The target is a DUF1330 domain-containing protein from a Dehalococcoidia bacterium: MRYHPRSPPLFPLRLRRPAVGCTRVEEPTCDSCRTARESEVVMKGYVIVDTEVIDQEAYSQFLERIPGIVEGQGGRFIVRTSDVEPVEGGWVPKRLVIMEFDSLEAARNFVTSDEYTSHDDLRHRAARARIVVVEGA

The starting design is a 72-residue minibinder: SAAKKMMAFLKKLMPPSQYGAFLKYLPEKLPKRKAAKAAAGEGPGKSEEEEEKEEANDIFNIYLDFHWMMNQ

In silico complex, binder last:
Amino acid sequence: MRYHPRSPPLFPLRLRRPAVGCTRVEEPTCDSCRTARESEVVMKGYVIVDTEVIDQEAYSQFLERIPGIVEGQGGRFIVRTSDVEPVEGGWVPKRLVIMEFDSLEAARNFVTSDEYTSHDDLRHRAARARIVVVEGA
Amino acid sequence: SAAKKMMAFLKKLMPPSQYGAFLKYLPEKLPKRKAAKAAAGEGPGKSEEEEEKEEANDIFNIYLDFHWMMNQ
């Protein structure tokens, strides 16, 4: 049985942003316009770090190791700065780092990985940090 | 002073040409960082020793940004 919408003008499709490529007119062969893309939604994962450096030499040593570990686990630095402009609320991070991973699970795996956590003693001597893991939109 | 000790430490970490470039970079960033903290209400109640250590740490944080930029 084929479906033929009889009253498309009553739907305010012109008021919505229509999806490309899946408009009707299509016979059953048009059913192949459905794509796997619509079923493969993987949101990025983010590790956000608000850091206050305490021991500069220790922090320099920590930074010799960490970028390679992040990149080796598929992460990438999308924010890495001490140049922060406060806007509201009294929050003034001394240094802000945002790392992006391909998924929330990848971000979680990084922060719990032995490769990262084996440096915890050095990291804690070097800096006071507040760290969260979040899923992107 | 803590700031002078920090500059000496950073001078050891950089090639001379990078250190020269850092000396031009630092004055662009340090006042902005201090102004941002003042606008957010930081500063009152700090001793002179605490302010000196804080400036040294500010210099170090600015160096970290400079180093990242120079090694991209």

The site spans a target helix carrying Gln56, Glu57, Tyr59 and Leu63, strand residues including Val53, Phe77, Arg80 and Arg95, and loops holding Ser82 to Pro86 and Lys94. The binder's first helix meets the target helix, its second faces the loops, and its third runs across helix, strands and loop.

All structures and binding effects described here are computed predictions, not measurements. Each step makes one substitution in the parent sequence, the best design up to that point.

## Step 1: H67T

His67, in the binder's third helix, has no lasting contact with the target. With threonine in its place the design ranks better, and H67T enters the parent sequence.

Thr67 makes no steady contact either. Elsewhere, binder Arg33 gains a hydrogen bond to target Ser82, while binder Asp65 loses one to the backbone of target Asp83. These shifts do not clearly explain the gain.

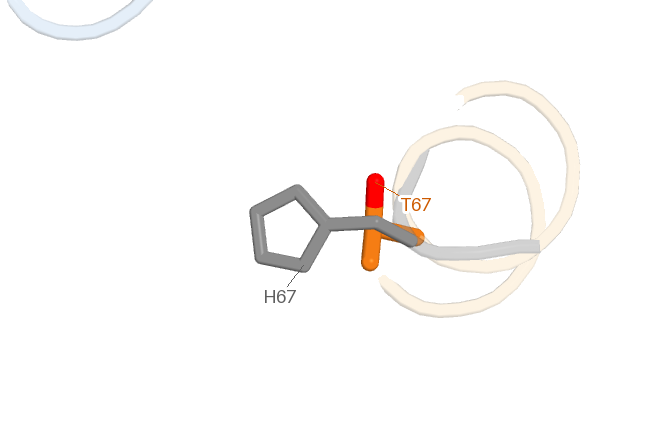
H67T, with the old side chain gray and the new one orange; target residues, blue in the close-ups, are too distant to appear here. Here and below, any dashes link polar atoms that lie close in one sampled model; some don't hold up in repeat predictions, and the text doesn't count them.

## Step 2: N57D

Asn57, also in the third helix, hydrogen-bonds to target Gln56 and the backbone of target Val53. Changing it to aspartate is expected to hurt, so the parent sequence stands.

Asp57 keeps the bond to Gln56 but loses the one to Val53. Asparagine's amide can donate a hydrogen bond to a backbone carbonyl, whereas aspartate's carboxylate cannot, which is the likely difference.

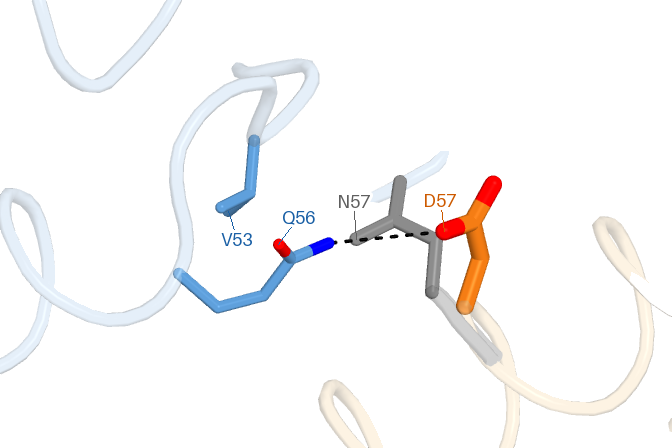
N57D beside target Val53 and Gln56.

## Step 3: D65S

The binder's Asp65 sits against target Thr81 and Ser82, hydrogen-bonds to the backbone and side chain of Ser82, and forms a salt bridge with target Arg95. Serine here ranks far worse and is dropped.

Ser65 retains only the backbone bond, and binder Lys32 and Arg33 lose some of their loop contacts too. A short, neutral side chain cannot pair with the charge of Arg95, which probably accounts for much of the cost.

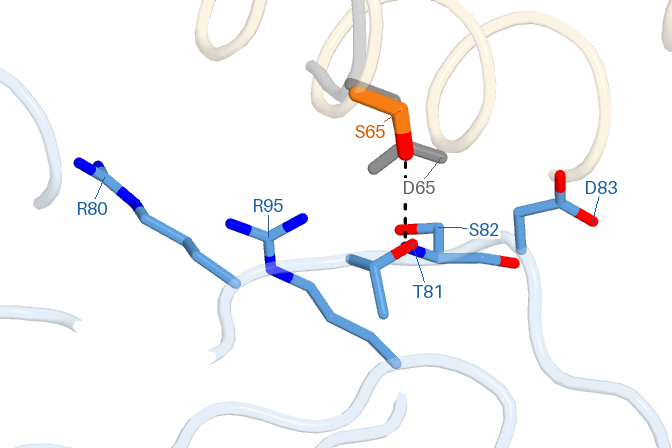
D65S among target Arg80, Thr81, Ser82, Asp83 and Arg95.

## Step 4: K37A

Alanine replaces Lys37, a second-helix residue that only grazes target Lys94. Predicted binding is essentially unchanged, and the parent sequence keeps its lysine.

Ala37 has no regular partner on the target, while binder Glu54 picks up a salt bridge with Lys94. The original contact seems to contribute little.

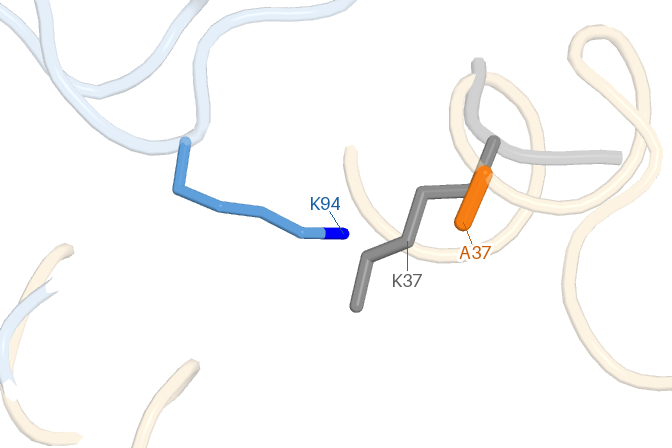
K37A next to target Lys94.

## Step 5: L13M

Leu13, in the binder's first helix, lightly brushes target Ser60. The methionine variant ranks about level with the parent sequence and is not carried forward.

Met13 settles on no target residue. Exchanging one hydrophobic side chain for another at the fringe of the site apparently matters little here.

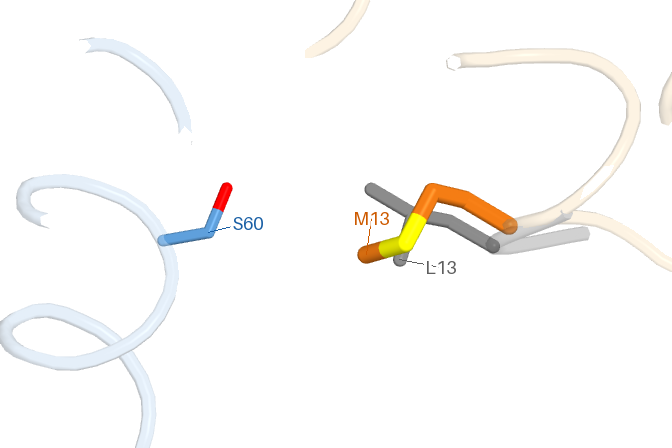
L13M near target Ser60.

## Step 6: K32R

From the second helix, Lys32 lies against target Asp83 and Glu85 and forms salt bridges with both. When it becomes arginine, the modelled interface improves, and K32R joins H67T in the parent sequence.

Arg32 keeps both salt bridges, though it packs closely only with Asp83. Binder Ala39 now reaches target Pro86, while binder Phe9 leaves target Glu57 and binder Asn61 loses a backbone hydrogen bond to target Ser82. Arginine's broad guanidinium group may span the two carboxylates more comfortably than lysine's single amine.

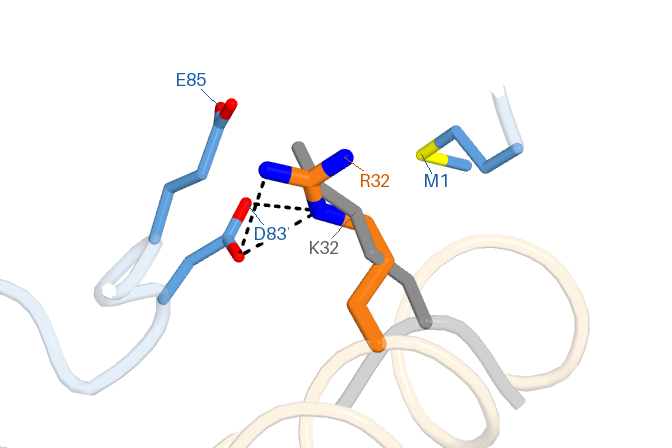
K32R with target Met1, Asp83 and Glu85.

## Step 7: N57D

Aspartate is tried at binder position 57 again, now with Arg32 present. Asn57 still bonds to target Gln56 and the Val53 backbone. The variant ranks lower, and asparagine stays.

The Val53 bond disappears as before, this time along with a bond from binder Arg33 to target Ser82 and the contact of binder Ala39 with target Pro86. Seeing the same local loss in two backgrounds strengthens the case that this position needs a donor.

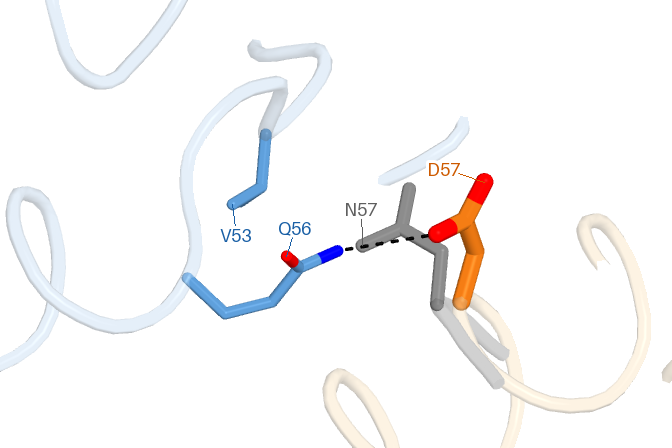
N57D in the Arg32 background, with target Val53 and Gln56.

## Step 8: N57V

Valine now takes the place of the binder's Asn57, with its hydrogen bonds to target Val53 and Gln56. Predicted binding is sharply reduced, and the substitution is discarded.

Val57 only skims those residues, and its side chain cannot hydrogen-bond. The series suggests that both bonds count: aspartate gives up one and does worse, while valine gives up both and does much worse.

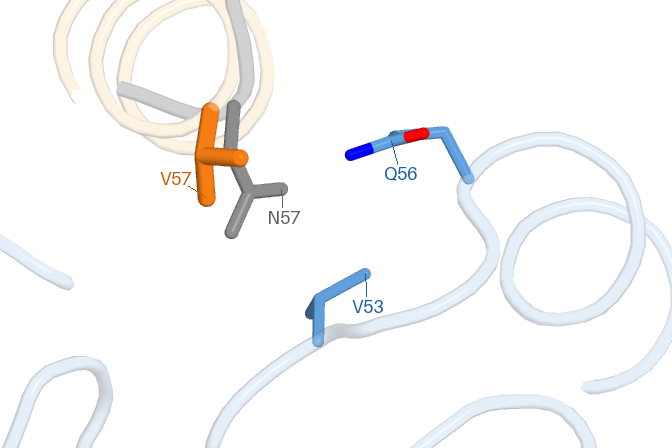
N57V facing target Val53 and Gln56.

## Step 9: R32M

The binder's Arg32, paired with target Asp83 and Glu85, becomes methionine. The modelled interface deteriorates, so arginine remains.

Met32 finds no stable contact. Binder Ala36 and Ala39 also come away from target Pro86, and binder Arg33 loses its bond to the backbone of target Lys94. Methionine is long but uncharged, so positive charge is probably what holds this part of the helix to the acidic loop.

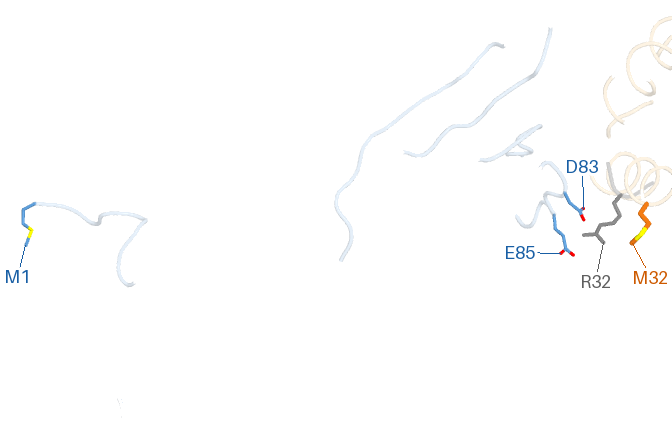
R32M with target Met1, Asp83 and Glu85.

## Step 10: W68F

Trp68, near the end of the third helix, rests on target Phe77 and Arg80. Phenylalanine leaves the ranking about where it was, and the parent sequence retains tryptophan.

Phe68 touches the same two residues. A single aromatic ring seems sufficient for this patch, with no evident need for tryptophan's extra bulk or ring nitrogen.

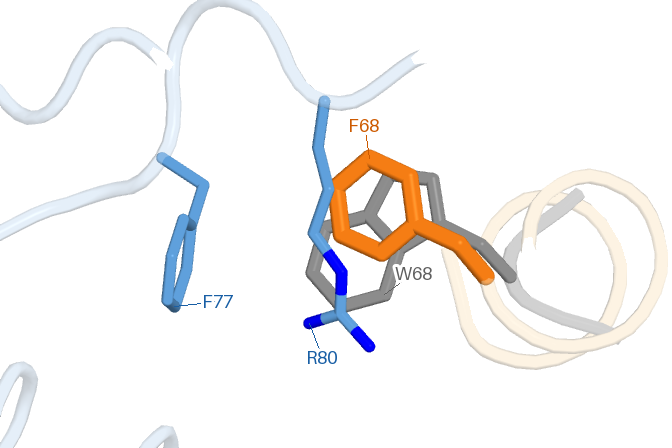
W68F against target Phe77 and Arg80.

## Step 11: D65T

This substitution puts threonine in place of binder Asp65, the partner of target Thr81, Ser82 and Arg95. The design ranks far lower and is set aside.

Thr65 still touches Thr81 and bonds to the Ser82 backbone, but the salt bridge and the bond to the Ser82 side chain are gone. New bonds from binder Asn61 to Ser82 do not make up for them. As with serine, a hydroxyl appears to be a poor stand-in for the carboxylate.

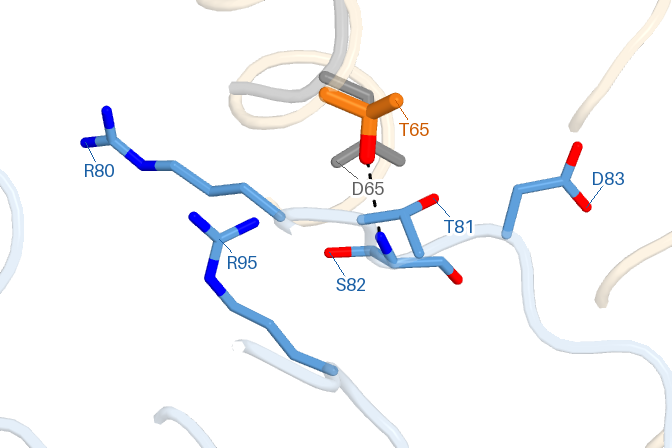
D65T among target Arg80, Thr81, Ser82, Asp83 and Arg95.

## Step 12: E28P

Glu28 lies in the binder's second helix and makes no consistent target contact. Proline here is expected to hurt badly, and it is not kept.

Pro28 does not engage the target either, but binder Arg33 loses its hydrogen bonds to target Ser82 and Lys94. Proline lacks the backbone NH that a helix uses, so it plausibly distorts the segment that positions Arg33.

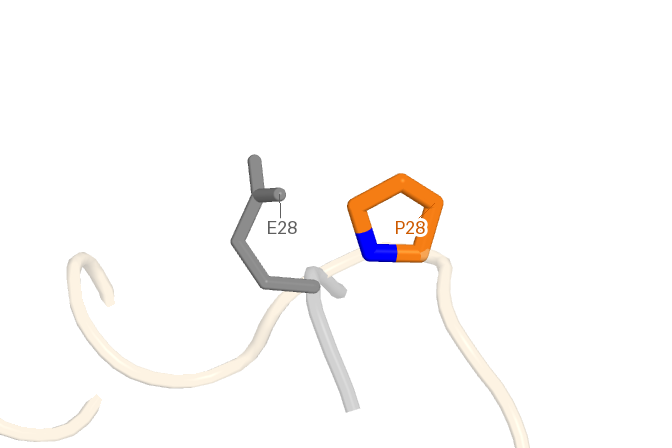
E28P, with the old binder laid onto the new pose and no target residue near enough to draw.

## Step 13: I62S

Ile62, in the third helix, makes only glancing contact with target Ser82. With serine there, the modelled interface deteriorates severely, and isoleucine stays.

Ser62 has no steady target contact, and the second helix's contacts rearrange, with binder Arg33 losing bonds to target Ser82 and the Lys94 backbone. Ile62 may support the binder's own hydrophobic core, a job that a small polar residue would do poorly.

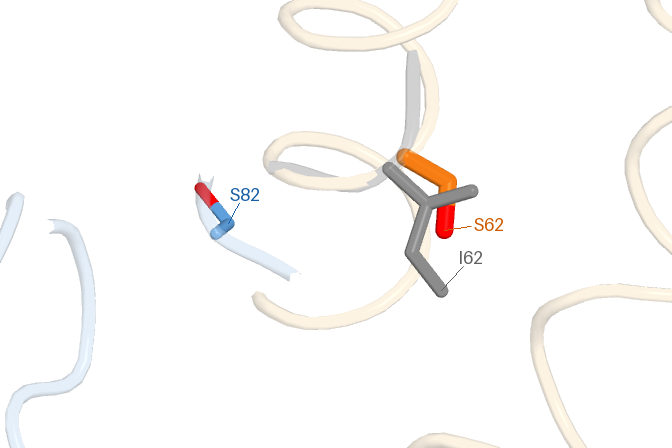
I62S near target Ser82.

## Step 14: D65P

Proline replaces binder Asp65, which bonds to target Ser82 and pairs with target Arg95. The variant ranks far worse, leaving the parent sequence as it is.

No reliable bound arrangement emerges, so new contacts cannot be assigned. Proline removes the carboxylate and probably disrupts the third helix as well.

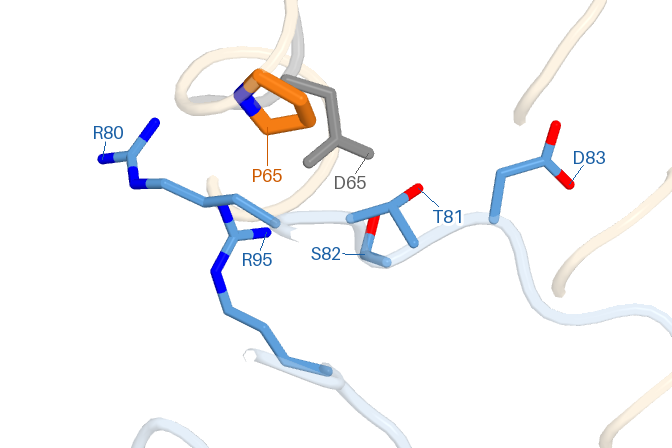
D65P laid onto the earlier design's pose, with target Arg80, Thr81, Ser82, Asp83 and Arg95.

## Step 15: L10V

Leu10, in the binder's first helix, has no persistent target contact. Shortening it to valine improves predicted binding, and L10V is added to the parent sequence.

Val10 also stays off the target, but its neighbour Phe9 regains contact with target Glu57. The first helix may sit a little differently, although that contact also returns in several lower-ranking variants and cannot by itself explain the gain.

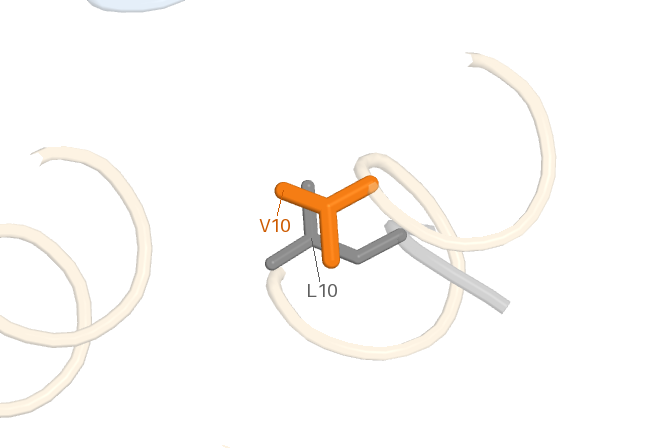
L10V, with no target residue close enough to show.

## Step 16: L64Y

Leu64, in the third helix, nestles among target Tyr59, Leu63 and Arg95. Tyrosine at this position greatly reduces predicted binding, so leucine is retained.

Tyr64 touches target Ser60 and Leu63 but no longer Tyr59 or Arg95, and binder Ala39 leaves target Pro86. The ring is probably too large for the space that leucine fills.

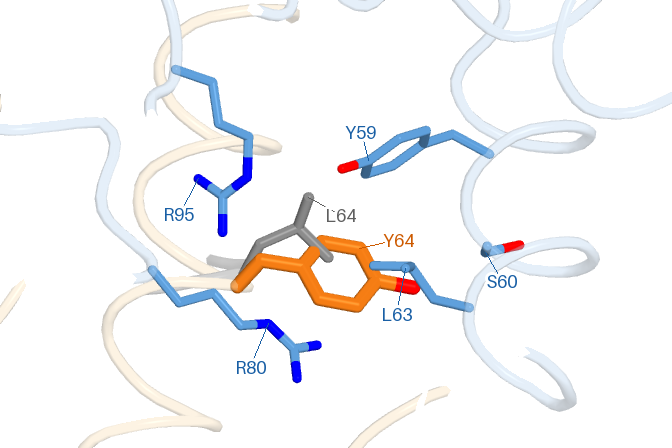
L64Y among target Tyr59, Ser60, Leu63, Arg80 and Arg95.

## The final design and what the target wants

The best design carries L10V, K32R and H67T, and it ranks far better than the start, with a confidently predicted interface: SAAKKMMAFVKKLMPPSQYGAFLKYLPEKLPRRKAAKAAAGEGPGKSEEEEEKEEANDIFNIYLDFTWMMNQ

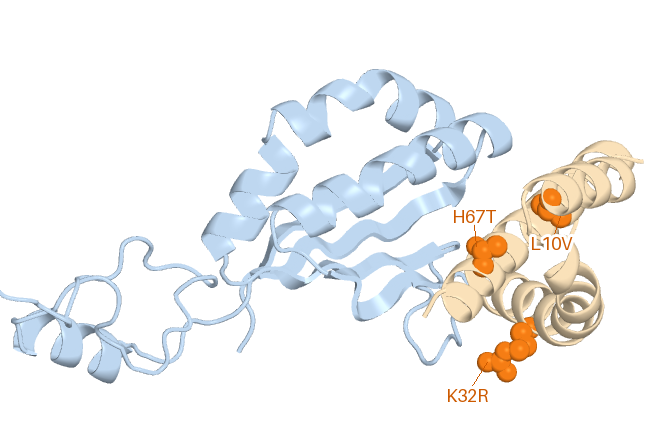
The final complex, with the target pale blue, the binder pale orange and side chains that differ from the start as orange spheres.

The predictions favor a third helix with closely matched polar groups. Binder Asp65 supplies a carboxylate for target Arg95 and Ser82, and binder Asn57 an amide for target Gln56 and the Val53 backbone. Between them, binder position 64 suits leucine far better than tyrosine, while position 68 accepts either tryptophan or phenylalanine against target Phe77 and Arg80. Binder Phe60 covers target Val53 and part of the target helix, though its importance is untested.

On the second helix, the predictions favor a positive charge at position 32, preferably arginine, facing target Asp83 and Glu85. Beside it, binder Arg33 bonds to target Ser82 and Lys94, and small alanines lie against target Pro86 and Val92. Val10 and Thr67 in the binder are also favored, for reasons the contacts leave open.

The substitutions to avoid are those that neutralize binder position 32 or 65, remove the amide at 57, or crowd position 64. Proline within the contacting helices and serine in place of Ile62 also rank poorly, which suggests that residues with little or no target contact can still hold the interface in shape.